# Designing a minibinder for a Bacillus cereus group-specific protein

The target, a group-specific protein from Bacillus cereus: MNNRRLEFDYKTASCADLGHGLKRYYWMKEIQIVGNEYLDIQLAVQENQAVIGTGFSTHPLQNIYGVGTRPIYQFIMIISLYNAEAANVETKVLLNVWAMAIEWSER

The starting binder: SFDIFKALKDFEKKLKTSDPFKAFEEFMVKVYKNPEFRGEFTYSENKDGQSLTMDIEIPEKGEKIDVKFEVDKKGNVSSDIEVEQ

Predicted structure:
Amino acid sequence: MNNRRLEFDYKTASCADLGHGLKRYYWMKEIQIVGNEYLDIQLAVQENQAVIGTGFSTHPLQNIYGVGTRPIYQFIMIISLYNAEAANVETKVLLNVWAMAIEWSER
Amino acid sequence: SFDIFKALKDFEKKLKTSDPFKAFEEFMVKVYKNPEFRGEFTYSENKDGQSLTMDIEIPEKGEKIDVKFEVDKKGNVSSDIEVEQ
């Protein structure tokens, strides 16, 4: 069974230039996730960049864990989240996610 | 010259005294300023605290450094640094 997936791309992100070819993309979205279920977060940066770091937090803080990351391409990363609450418990949070990217030709 | 193990120890000290995400971001920049290193970095925050992981590679030597830092809700920092060849 495939996990539910939310997609974010750089066109909707807040972007910070960190210098040295590095950029941080930031997204916020209210989400609901049921206990004992997974949610995939797909983060896309610019096609001439590579994702070198990712992260998430929730507000309020909850029993939600990052259980895996996997690339699709250099510029797309998936973070798999797991809600460790009891089954049938629905959790509603403001999800914050980040992607750190570098232009792949800069290295 | 850049000493990755000294940088990791300095970073661990910063985790005890400053904003973990800000310290982590600065560390990532330090690693990527040095062309002999590659790295993939993750950050997460939940009820248990913050988790920061790093998979740092030195391609010319065929070496990897697997790093995990955890900061609990009380500010206690734990670390696991493992070198692979």

Every structure here is a prediction, and every outcome comes from comparing modelled interfaces rather than from measurement.

## The second helix and the first strand

Step 1 combines V29W and G39F, and comes out far behind the starting design in the prediction. Originally, the binder's Val29 rests against the target's Leu22, while its Gly39 only grazes the target's Ile52. The variant has no reliable modelled placement, so its contacts cannot be read. One or both large rings may simply not fit.

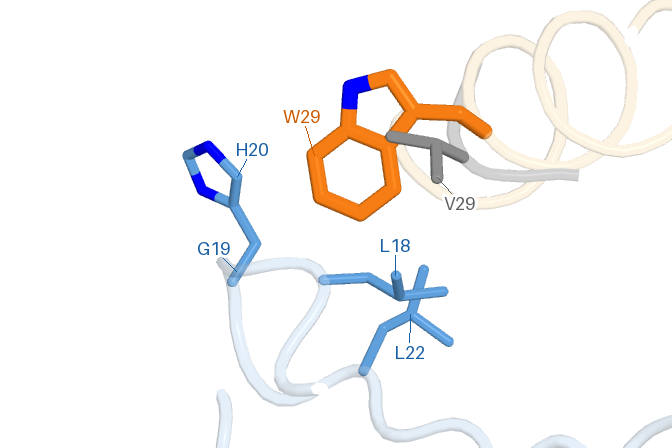
V29W near the target's Leu18, His20 and Leu22, with the old side chain gray, the new one orange and target residues blue. These views use one predicted model apiece and draw its polar contacts as dashes; the description keeps to bonds found in a majority of the models.

Step 2 makes F24I and S44N, which the calculation strongly favors. On the binder's second helix, Phe24 has no steady partner, whereas Ile24 meets the target's Trp98, plausibly a good hydrophobic match. On the binder's first strand, Asn44 lies against the target's Phe56, as serine did. The binder's Phe41 also gains the target's Gly53 and Met100. Neither substitution can be credited alone, and both enter the baseline, the best design so far.

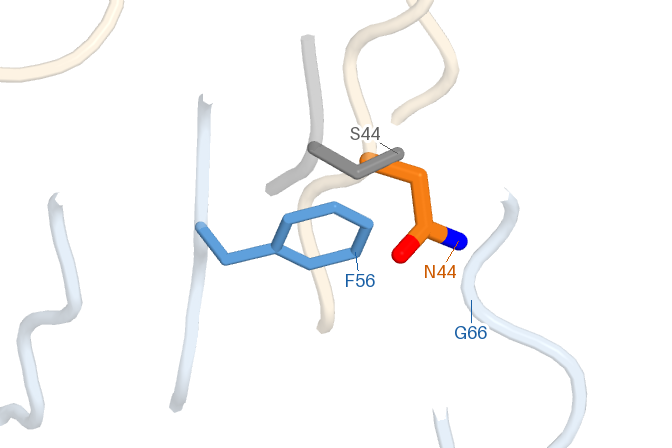
S44N beside the target's Phe56 and Gly66.

In step 3, I24F with T42I is expected to give a much weaker binder. The restored Phe24 now touches the target's Trp98, so that contact alone cannot explain the previous gain. Ile42 leans on the target's Thr69, which threonine hardly reaches, but gives up a hydroxyl beside a polar neighbor.

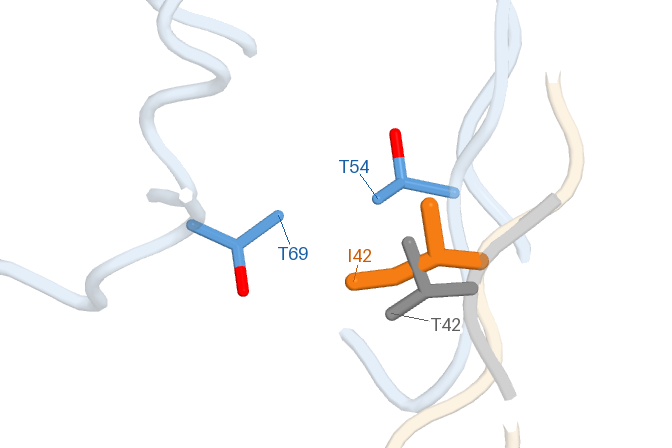
T42I with the target's Thr54 and Thr69.

## Hydrophobic contacts around the target's Ile52

Step 4, Y32F with Y43M, falls far behind in the prediction. The binder's Tyr32 spans the target's Leu22, Ile52 and Ile102. Phe32 keeps only Ile52 of these, adding a backbone hydrogen bond to the target's Arg107. Met43 still pairs with the target's strand and reaches its Trp98, so the reduced hydrophobic coverage at position 32 is one possible cost.

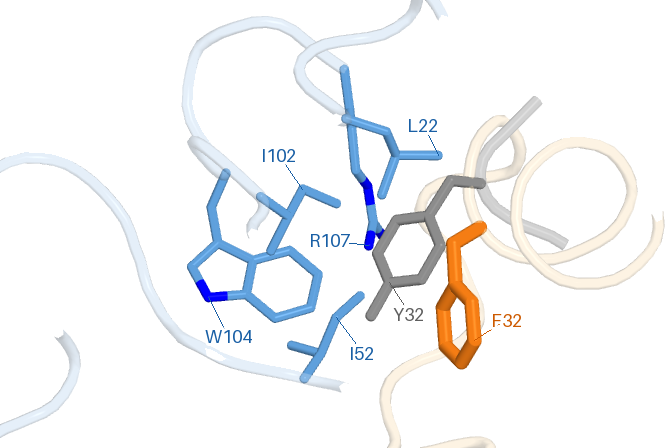
Y32F among the target's Leu22, Ile52, Ile102 and Arg107.

The calculation also heavily disfavors step 5, E40L with T42I. The binder's Glu40 touches the target's Ile52, and Leu40 extends this to Gly53 and Met77, a chemically sensible match. Ile42 again meets the target's Thr69. However, the binder's Tyr32 loses the target's Ile102 and its Glu25 loses Met100, so local gains may be offset along the helix.

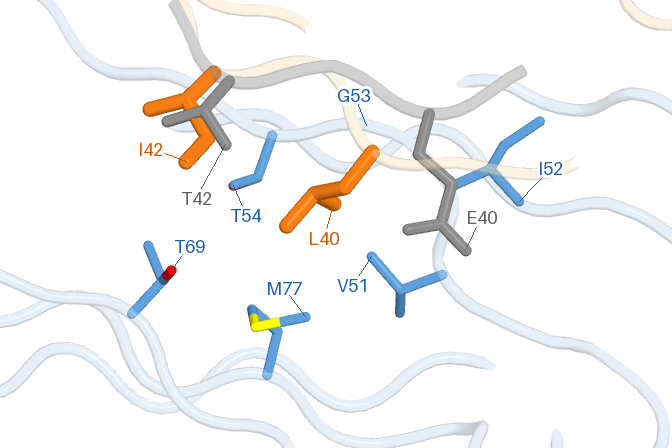
E40L and T42I near the target's Ile52, Gly53, Thr69 and Met77.

Step 6 pairs Y32F with E40L, and the expected result is much weaker binding. Leu40 reaches the target's Ile52 and Met77, but Phe32 again holds only Ile52. The binder's Phe41 also loses the target's Gly53 and Met100, suggesting a poorer fit overall.

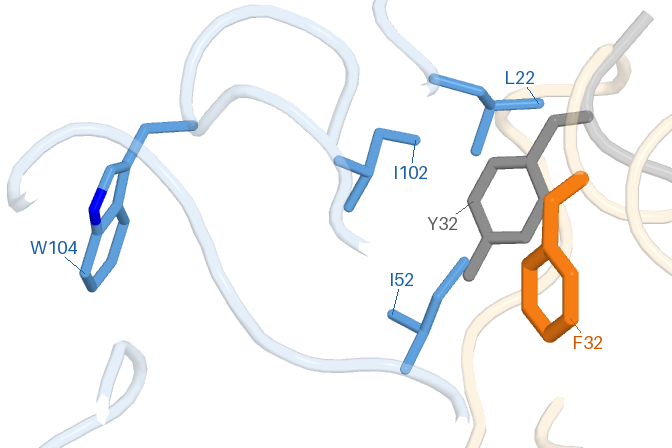
Y32F beside the target's Leu22, Ile52 and Ile102.

M28Q and T42I, in step 7, trail the baseline by a wide predicted margin. Gln28 keeps methionine's contact with the target's Met100, but sets a polar amide against a greasy side chain. Ile42 touches the target's Gly68 and Thr69, while the binder's Tyr32 loses Leu22 and Ile102. T42I has now accompanied repeated setbacks, though never by itself.

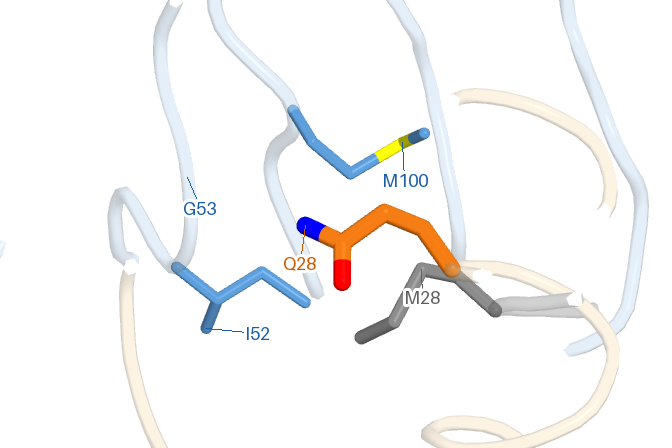
M28Q near the target's Ile52, Gly53 and Met100.

Step 8 brings I24F and Y32H, and is strongly disfavored by the calculation. Phe24 retains the target's Trp98. His32 keeps the target's Leu22 and Ile52 but not Ile102, and its smaller, more polar ring probably suits this oily patch less well.

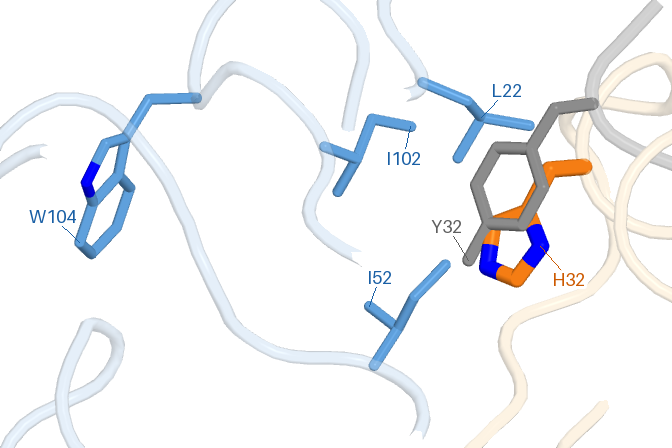
Y32H with the target's Leu22, Ile52 and Ile102.

With E40M and N46G, step 9 comes out far behind in the prediction. Met40 touches the target's Ile52 just as glutamate did. Gly46 gives up asparagine's contact with the target's Tyr65, and the binder's neighboring Lys47 loses Leu61. A flexible glycine may loosen this end of the strand.

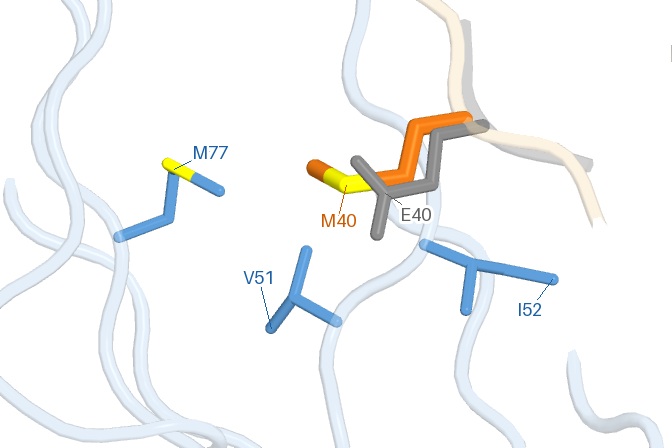
E40M near the target's Val51, Ile52 and Met77.

Step 10, V29I with Y32L, yields a much weaker expected binder. Like valine in this baseline, Ile29 only skims the target's Leu18, His20 and Leu22. Leu32 keeps Leu22 but loses the target's Ile52 and Ile102, suggesting that it lacks an aromatic ring's reach.

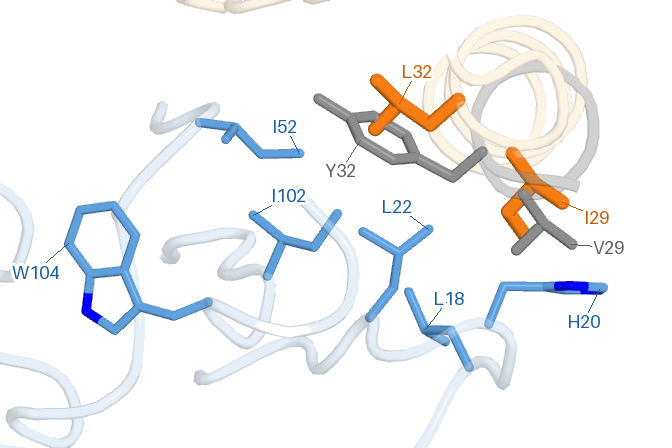
Y32L and V29I facing the target's Leu18, Leu22, Ile52 and Ile102.

## Around the target's Phe56 and Trp98

Step 11 tries F21Y and N44T, which finish about level with the baseline in the prediction. Tyr21 preserves phenylalanine's contact with the target's Trp98 but loses Gly55, and Thr44 stays against the target's Phe56. Both swaps look conservative, and neither is carried forward.

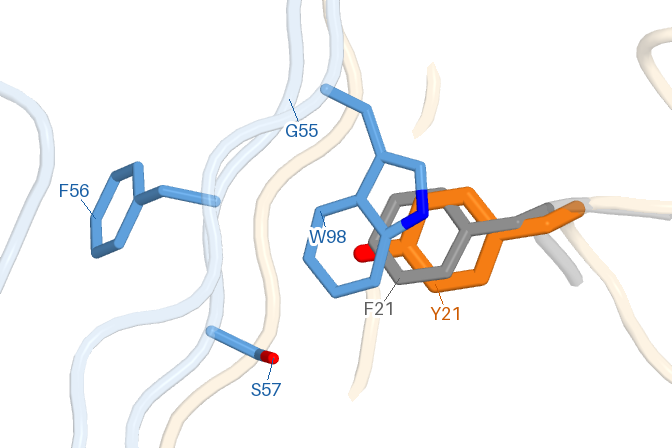
F21Y beside the target's Gly55, Phe56 and Trp98.

In step 12, I24W and N44Q come out ahead in the prediction. The binder's residue 24 trades the target's Trp98 for Met100, whose flexible, sulfur-containing side chain suits a broad ring. Gln44, one carbon longer than asparagine, keeps the target's Phe56 and hydrogen-bonds to the backbone of Gly66. The binder's Met28 and Val29 also gain the target's Ile52 and Leu22, respectively. Either substitution could be responsible, and both join the baseline.

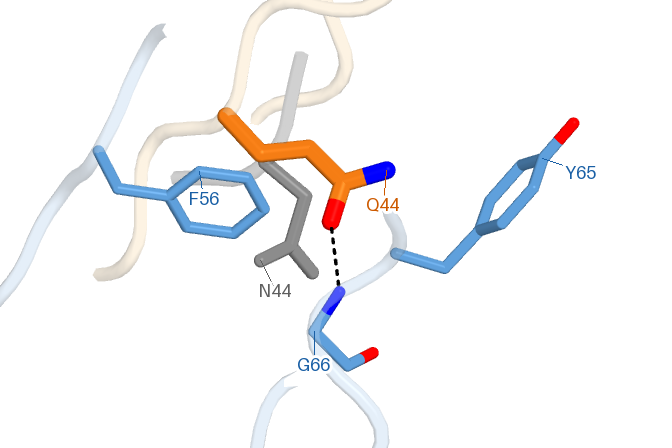
N44Q with the target's Phe56, Tyr65 and Gly66.

Step 13 makes Y43M and Q44N, a pair the calculation strongly disfavors. Met43 preserves the backbone hydrogen bonds to the target's Thr54 and Phe56 but loses tyrosine's contact with Trp98. The shorter Asn44 no longer bonds to the target's Gly66. The binder's Glu25 also loses packing against the target's Leu18, Arg24 and Met100.

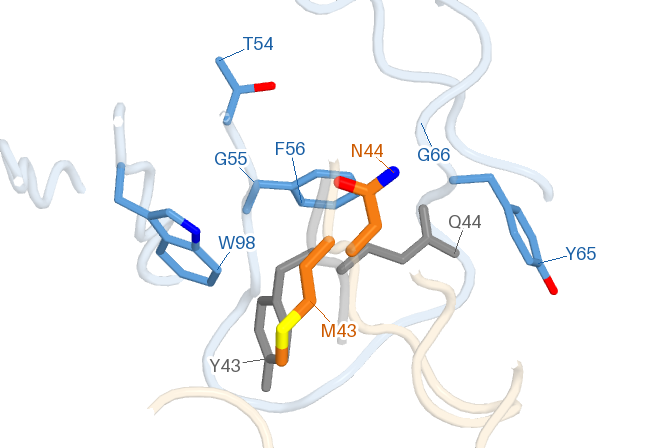
Y43M and Q44N near the target's Thr54, Phe56, Gly66 and Trp98.

Step 14 applies Y32F and Y43M to this newer baseline, and again much weaker binding is expected. Phe32 holds the target's Leu22 and Ile52 but drops Ile102, while Met43 again misses Trp98. Every variant with Met43 has fared poorly, hinting that the aromatic ring matters beyond strand pairing.

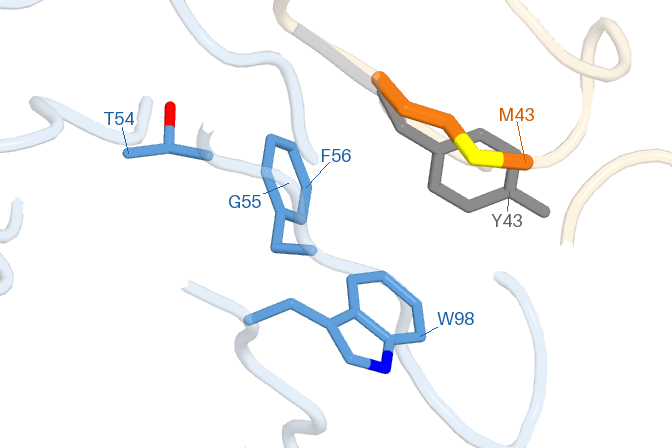
Y43M beside the target's Thr54, Phe56 and Trp98.

## The target's Arg24, Leu22 and Ile52

E25F with V29I puts step 15 far behind in the prediction. The binder's Glu25 forms a salt bridge with the target's Arg24 and also touches Leu18 and Met100. Phe25 keeps only Leu18, and losing the charge pair is a likely cost. Ile29 retains the target's Leu22 but loses valine's contact with Leu18.

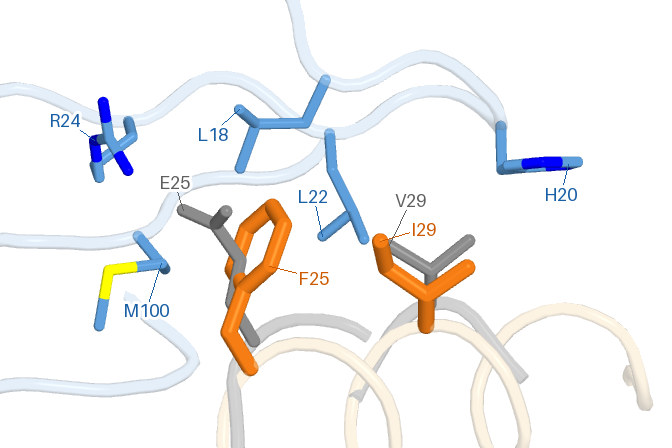
E25F and V29I facing the target's Leu18, Leu22, Arg24 and Met100.

Step 16 revisits Y32F with E40L, and the calculation favors the pair, making it the new baseline. Glu40 scarcely reaches the target here, whereas Leu40 nestles against its Ile52, Gly53 and Met77. Phe32 gives up the target's Ile102 but holds both Leu22 and Ile52. These same substitutions fared badly in step 6, before the binder had Trp24 and Gln44, so their value evidently depends on the surrounding design.

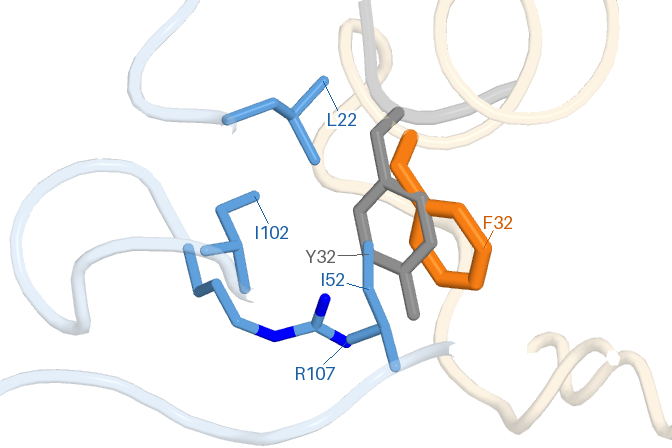
Y32F among the target's Leu22, Ile52, Ile102 and Arg107.

## What this target wants

The best design carries F24W, Y32F, E40L and S44Q. It has a confidently modelled interface and is expected to bind much more strongly than the starting design.

Its sequence: SFDIFKALKDFEKKLKTSDPFKAWEEFMVKVFKNPEFRGLFTYQENKDGQSLTMDIEIPEKGEKIDVKFEVDKKGNVSSDIEVEQ

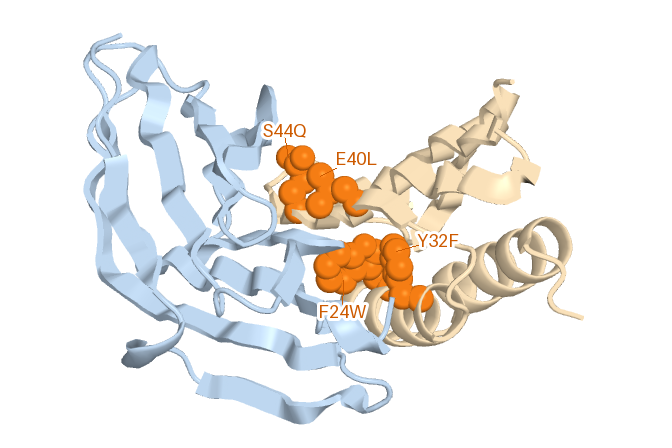
The whole final complex, with the target pale blue, the binder pale orange and side chains that differ from the start as orange spheres.

The predictions favor a binder strand that pairs, through the backbones of Phe41, Tyr43 and Glu45, with the target's Ile52, Thr54 and Phe56. Along that strand, they favor an aromatic side chain at 43 for the target's Trp98, an amide at 44 long enough to reach its Gly66, and Asn46 against its Tyr65.

On the binder's helix, they favor hydrophobic side chains: a ring at 21 for the target's Trp98, Trp24 and Met28 for its Met100, a compact Val29 for its Leu22, and a ring at 32 bridging its Leu22 and Ile52. Glu25 supplies the charge that complements the target's Arg24. The Phe32 and Leu40 pair is favored only in the design with Trp24 and Gln44.

The calculations argue against bulky rings at binder positions 29 and 39 together, and against Phe25, Gln28, Ile29, His32, Leu32, Ile42, Met43 and Gly46. Each was tried alongside another substitution, so these are cautions about combinations rather than verdicts on single residues.